The starting design was a 63-residue minibinder that laid two helices and an N-terminal loop against its target, a polyketide cyclase/dehydrase/lipid transport protein from Nevskiaceae.

Target sequence: MSRFAGLALALATTFAATTSQAVEIHSVDVQHDQARYRISMRVTLDAPAAATYAVFADLPRLREVNPAVREVRVLEALPNDARRVFTEVRACVSLYCRHLKQVQDMRFEPRGNGGRVRAQVLPERSDFRYGDANWDFRDCEGRTCLDFDAELEPAFWVPPLIGPWLIKRKLHEEAVETSKGLERLARAPSIVP

Starting binder sequence: NFFDAMSRDEKIDTLENTIALAREAIEELEEEAEQGDDDAAKLAEAFKAELAQYEAMLEEVQQ

This is the structural model for those sequences.
């Protein structure tokens, strides 16, 4: 029986270093201060902003966007177009896997030909003591300019030097993989609800 | 803190996993250092010191 304390949200798969083929990555910055991690990503996706926003807002499809997402379930509709959402992510490094669970209140704000999404972790129901994320899907001459900003604090032990290094690399990798998945699904035929 | 509150079995599992991850991280940093990244070389040495601490902790917990 294995009791595994997760160190990082990880998916140790592929990665093909030539990142500029479809998704244009302008910046991915990951920093931490003690136990608090921040990621800021600016990318351009080769798909219309309305389509990309629609893929993201169709929450069950997040499992298709990033395979690390194992479950997404809307628990409750909330006022002001918000939803309380459970997600489970399986993070593996080598043969070591951990299920990371979180409950987030997500607000969806369609805007013109795109939209914004804001999410806040409920710490008492999550493997994070803090979590706040913002996605801004804007039209960029027929493509999507995506601004992603997030801040999170794990509710589990993190080794002092190695842990932050692993977490920052995995946040970087997962953000890039999610961008690729969003683009792929947003370019598929008949994805507009 | 989180680690001190763990049971003996949880500590062993956590340390074994951390040691494995540390070894993979060090190997990656050493490859970068061989390509001329001096910052990776410095970080690899710091990670080796941390790894040695976890190896010693694992040995102690198992006794």
């Amino acid at each position: 029986m294995s009791r595994f304390a997760g160190l990082a949200l990880a998916l140790a798969t592929t990665f093909a270093a030539t990142t500029s083929q479809a998704v244009e990555i302008h910046s991915v910055d990951v920093q931490h201060d003690q136990a608090r991690y921040r990621i800021s990503m600016r990318v351009t996706l080769d798909a219309p902003a309305a389509a990309t926003y629609a893929v993201f807002a169709d929450l069950p499809r997040l499992r298709e966007v990033n395979p690390a997402v194992r479950e997404v379930r809307v628990l409750e509709a909330l006022p002001n177009d918000a939803r309380r959402v459970f997600t489970e992510v399986r993070a593996c490094v080598s043969l070591y896997c951990r299920h990371l669970k979180q409950v987030q209140d997500m607000r969806f704000e369609p805007r013109g030909n795109g939209g914004r999404v804001r999410a806040q972790v409920l710490p008492e129901r999550s493997d994070f003591r803090y979590g706040d994320a913002n996605w801004d899907f804007r039209d960029c001459e027929g493509r999507t300019c995506l601004d992603f900003d997030a801040e999170l604090e794990p509710a589990f032990w993190v080794p002092p030097l190695i842990g932050p290094w692993l977490i920052k690399r995995k946040l970087h990798e997962e953000a890039v993989e999610t961008s690729k998945g969003l683009e792929r699904l947003a370019r598929a035929p008949s994805i507009v609800p | 803190n989180f680690f001190d509150a763990m049971s003996r079995d949880e500590k062993i599992d956590t340390l074994e996993n951390t040691i494995a991850l540390a070894r993979e991280a060090i190997e990656e940093l050493e490859e970068e250092a061989e390509q001329g990244d001096d910052d990776a070389a410095k970080l690899a040495e710091a990670f080796k010191a941390e790894l040695a601490q976890y190896e010693a902790m694992l040995e102690e917990v198992q006794q």

The binder's loop rested against target W157. Helix 1 reached from there to target Y96, W165 and R169, while helix 2 lay over target L161, I162 and W165. All structures and binding outcomes here were computed, and only experiments could confirm them. Each variant was built on the best design so far, called the reference, and compared with it.

The first variant combined E31A and E32K in binder helix 1. E31 had no stable target contact, while E32 formed a salt bridge with target R169. Versus the starting design, this variant was predicted to be the stronger binder, and it became the reference. Neither new residue held a contact, so the interface did not explain the gain.

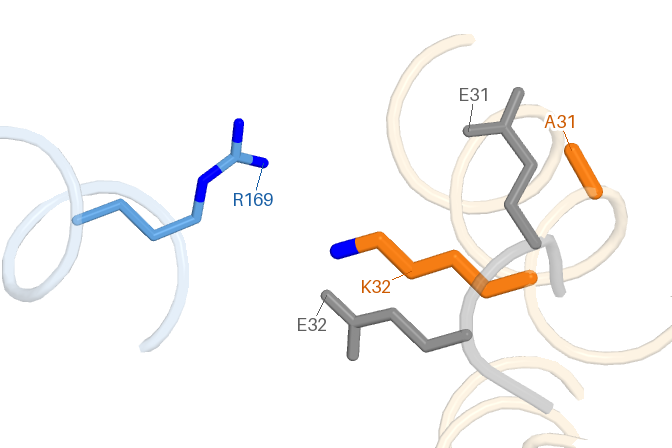
E31A and E32K near target R169, with old side chains in gray, new ones in orange and target residues in blue. Only one of the repeated predictions is pictured each time, with dashes for its possible hydrogen bonds; the text follows the consensus of the predictions, so the two can differ.

A20F and A22L enlarged two alanines in helix 1. In the reference, A20 had no lasting partner and A22 touched target I162. With both in place, the target was predicted to be engaged better, and the pair was carried forward. F20 lay against target Y96 and L22 against I162, although binder T18 lost target W157 and binder E50 stopped packing against I162. More buried nonpolar surface may have helped, but neither substitution was tested alone.

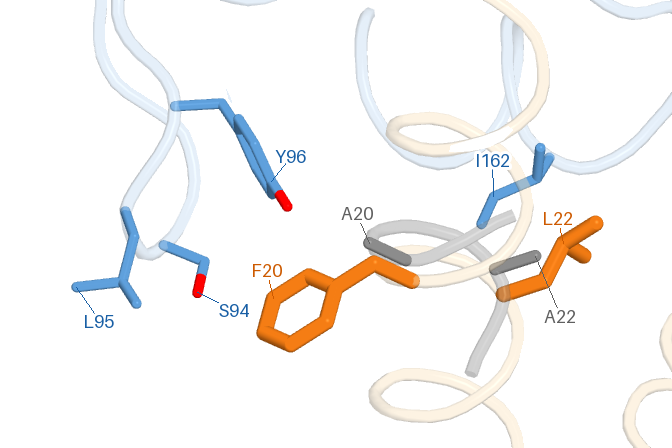
A20F and A22L with target S94, L95, Y96 and I162.

L29P replaced a helix 1 leucine that only grazed target W165. Relative to the reference, it was expected to bind far worse. P29 made no stable target contact. Proline lacks the amide hydrogen that helical hydrogen bonding needs, so a distorted helix seemed a likelier cause than the loss of so light a contact.

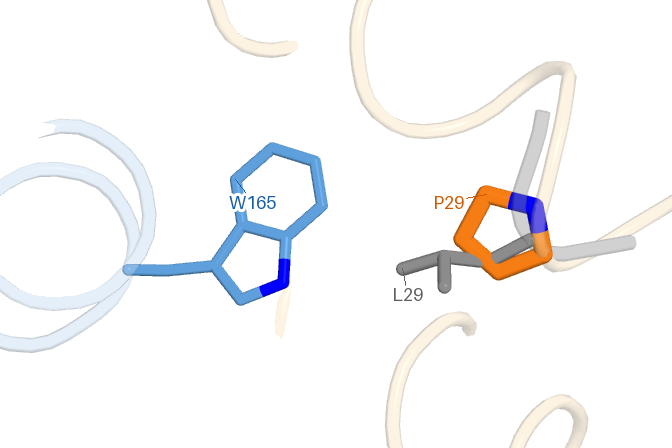
L29P beside target W165.

F2P in the loop was paired with A44G in helix 2. F2 nestled against target R129, A155, F156 and W157, whereas A44 had no regular partner. Versus the reference, this variant was computed to be about as good a binder, and it was not kept. P2 retained only W157 and G44 gained nothing, suggesting that the ring's other contacts were dispensable.

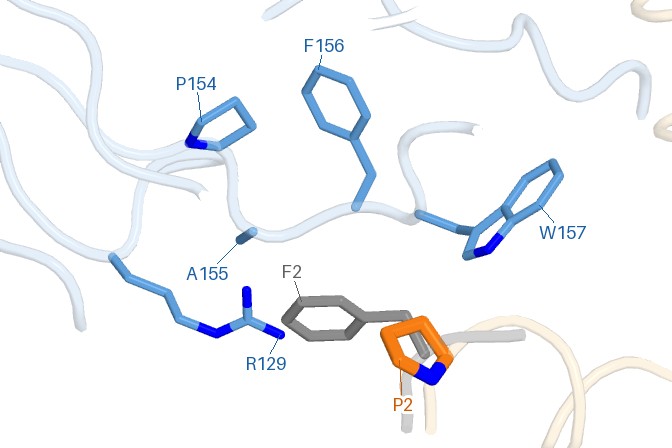
F2P with target R129, A155, F156 and W157.

E59P changed a glutamate near the end of helix 2 that had no persistent target contact. With it in place, the modelled binder engaged the target better, and it became the reference. P59 also stayed off the target, leaving the improvement unexplained by contacts.

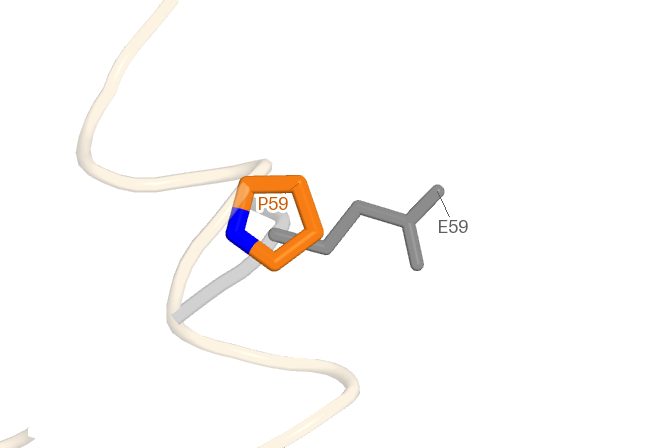
E59P, with no target residue near enough to be drawn.

L22Y put a large aromatic side chain where leucine touched target I162. Relative to the reference, it was predicted to bind worse. Y22 packed against I162 and hydrogen-bonded to its backbone, but binder E50 lost its backbone hydrogen bonds to target L161 and I162, and binder Y54 lost target P159. The new bond apparently did not repay these losses.

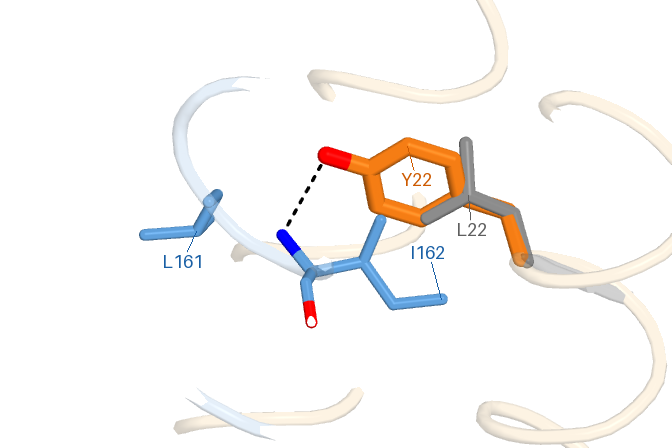
L22Y near target L161 and I162, with the old binder superimposed on the new pose.

N17I in helix 1 came with F47N in helix 2. N17 touched and hydrogen-bonded to target Y96, and F47 covered target L161, I162 and W165. Versus the reference, this variant was expected to be a far weaker binder. It could not be placed reliably on the target. Losing the hydrogen bond, facing a hydrophobic patch with a polar amide, or both could have been responsible.

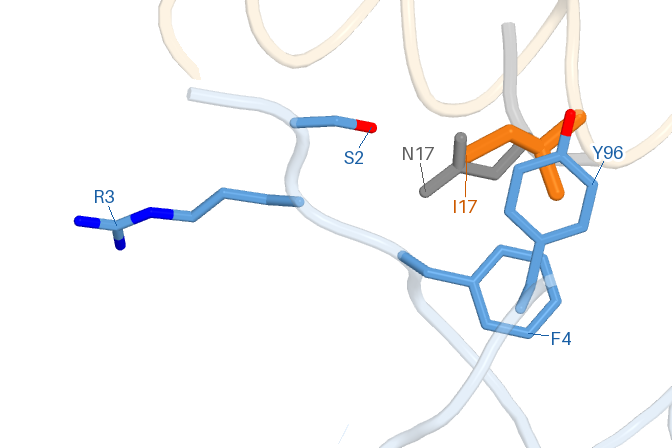
N17I with target S2, R3, F4 and Y96.

F2Y added a hydroxyl to the loop ring that met target R129, A155, F156 and W157. With it in place, the target was predicted to be engaged about as well as by the reference, which stayed unchanged. Y2 kept all those partners except R129, consistent with a tolerant position.

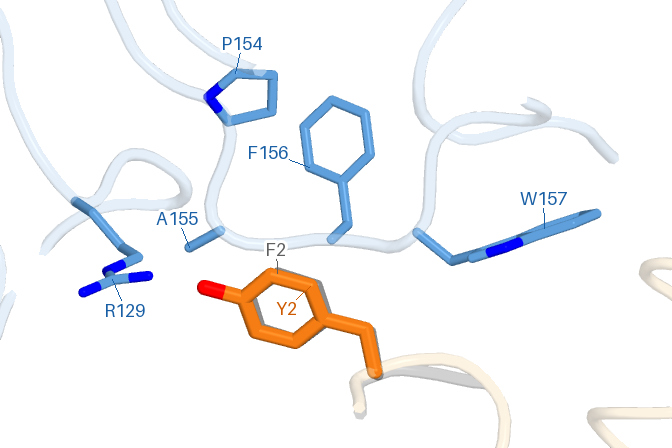
F2Y with target R129, A155, F156 and W157.

F2T removed that same ring, while A25K lengthened a helix 1 alanine lying against target W165. Relative to the reference, the pair was computed to bind far worse. T2 touched only target W157, and K25 met I162 and W165. Binder L21 lost target Y96, and binder E28 lost its salt bridge to target R169. Since position 2 had tolerated other changes, a charged lysine crowding a nonpolar surface was the likelier cause, though it was not isolated.

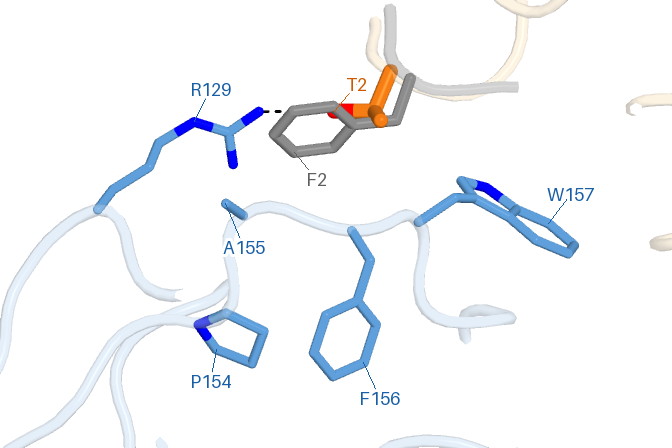
F2T with target R129, A155, F156 and W157.

E28Q neutralized the partner of target R169, and the accompanying F47Y added a hydroxyl to the ring over target L161, I162 and W165. Versus the reference, this variant was predicted to be the weaker binder by far. No trustworthy bound arrangement emerged. Lost charge pairing and the cost of burying a hydroxyl were both plausible reasons.

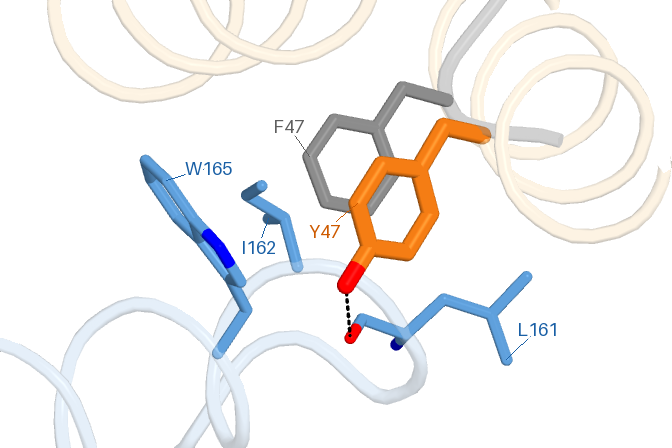
F47Y with target L161, I162 and W165.

E50I replaced the helix 2 glutamate that touched target L161 and hydrogen-bonded to the backbone of L161 and I162. With it in place, computed binding was worse than that of the reference. I50 still touched L161, but its side chain could form no hydrogen bonds. The carboxylate had probably satisfied exposed backbone amides at the start of the target helix.

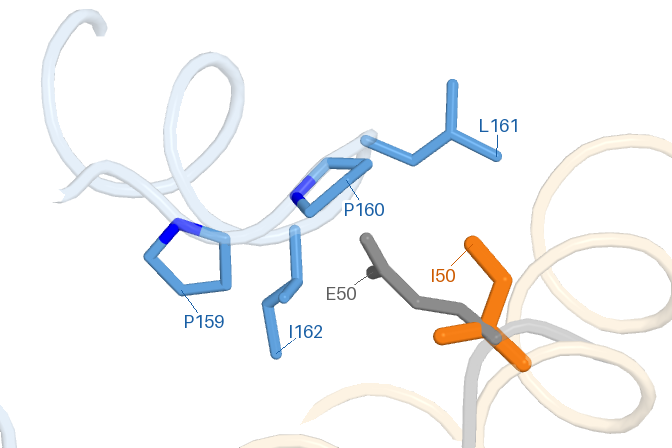
E50I with target P159, P160, L161 and I162.

F2Y was next combined with A46M in helix 2. F2 occupied its site beside target W157, and A46 merely brushed target L161. Relative to the reference, the pair was expected to bind about the same, and it was not adopted. Y2 again lost target R129, while M46 settled against L161, a contact that seemed to add little.

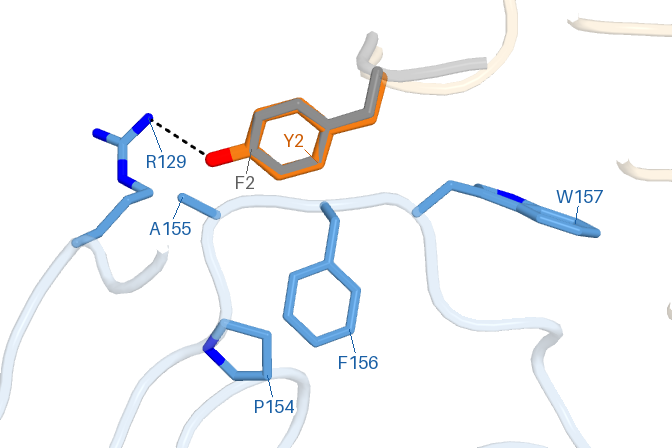
F2Y near target R129 and P154 through W157.

F20Y and L22Y altered the residues resting on target Y96 and I162, respectively. Versus the reference, this variant was modelled as the weaker binder. Y20 kept Y96 and added packing and a hydrogen bond with target S94, while Y22 touched I162 and bonded to the backbone of target P160 and I162. As with L22Y alone, binder E50 lost its backbone bonds and binder Y54 lost target P159, suggesting the same disruption by Y22.

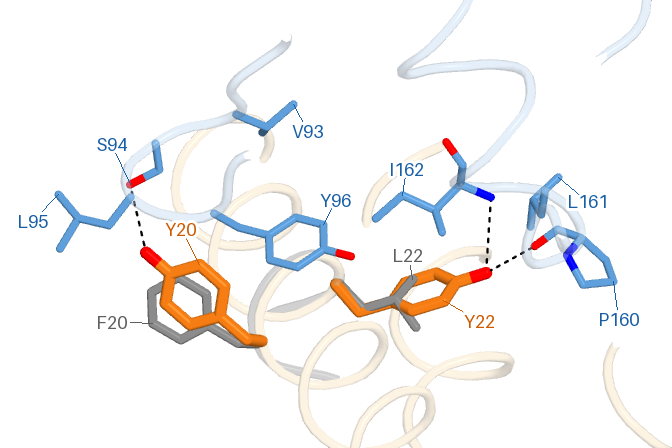
F20Y and L22Y with target S94, Y96, P160 and I162.

E28V exchanged the glutamate paired with target R169 for a short, branched side chain. With it in place, the target was predicted to be engaged worse than by the reference. V28 found no stable partner, and binder L21 lost target Y96. The missing salt bridge probably mattered, perhaps along with valine's low helix propensity.

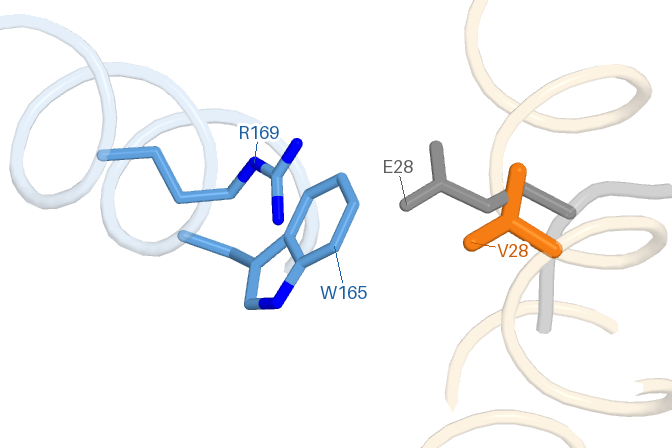
E28V with target W165 and R169.

F47R introduced a charge where phenylalanine covered target L161, I162 and W165. Relative to the reference, it was predicted to bind far worse. Its position on the target was uncertain, as in the other variants that changed F47. This substitution stood alone, supporting the inference that the patch needed a nonpolar partner.

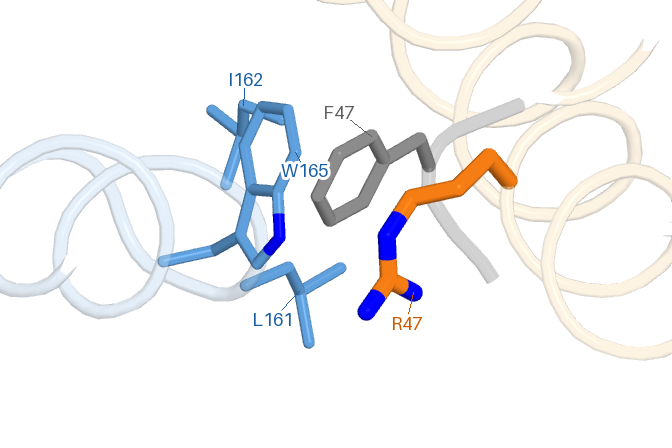
F47R with target L161, I162 and W165.

The best design overall carried A20F, A22L, E31A, E32K and E59P. It had a confidently modelled interface and was predicted to bind far better than the start.

Final binder sequence: NFFDAMSRDEKIDTLENTIFLLREAIEELEAKAEQGDDDAAKLAEAFKAELAQYEAMLPEVQQ

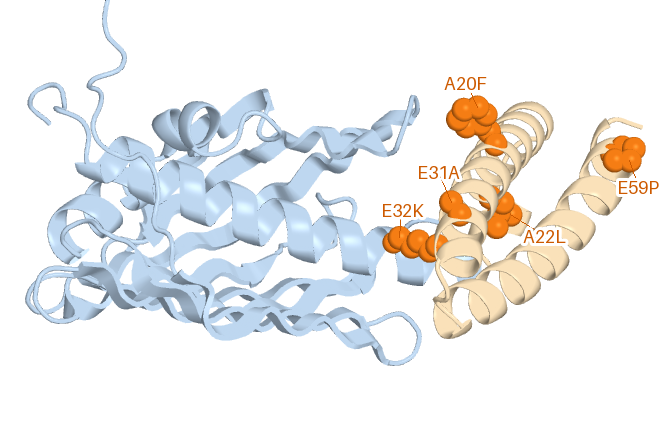
The final complex, with the target in pale blue, the binder in pale orange and side chains differing from the start as orange spheres.

The predictions favored a hydrophobic center, with binder F47 over target L161, I162 and W165, and probably a small residue at binder position 25. Binder F20 against target Y96 and binder L22 against target I162 were favored as a pair. Around these, the preferred polar anchors were glutamates: E50 for the backbone of target L161 and I162, and E28 for target R169. Binder position 2 was more permissive.

The changes to avoid, by these predictions, were arginine and perhaps any polar group at binder position 47, tyrosine at 22, nonpolar replacements at 28 or 50, and probably lysine at 25. Proline was disfavored at 29, beside the interface, although it was favored at 59, near the chain's end. Added hydrogen bonds brought no predicted benefit where existing anchors were lost in exchange.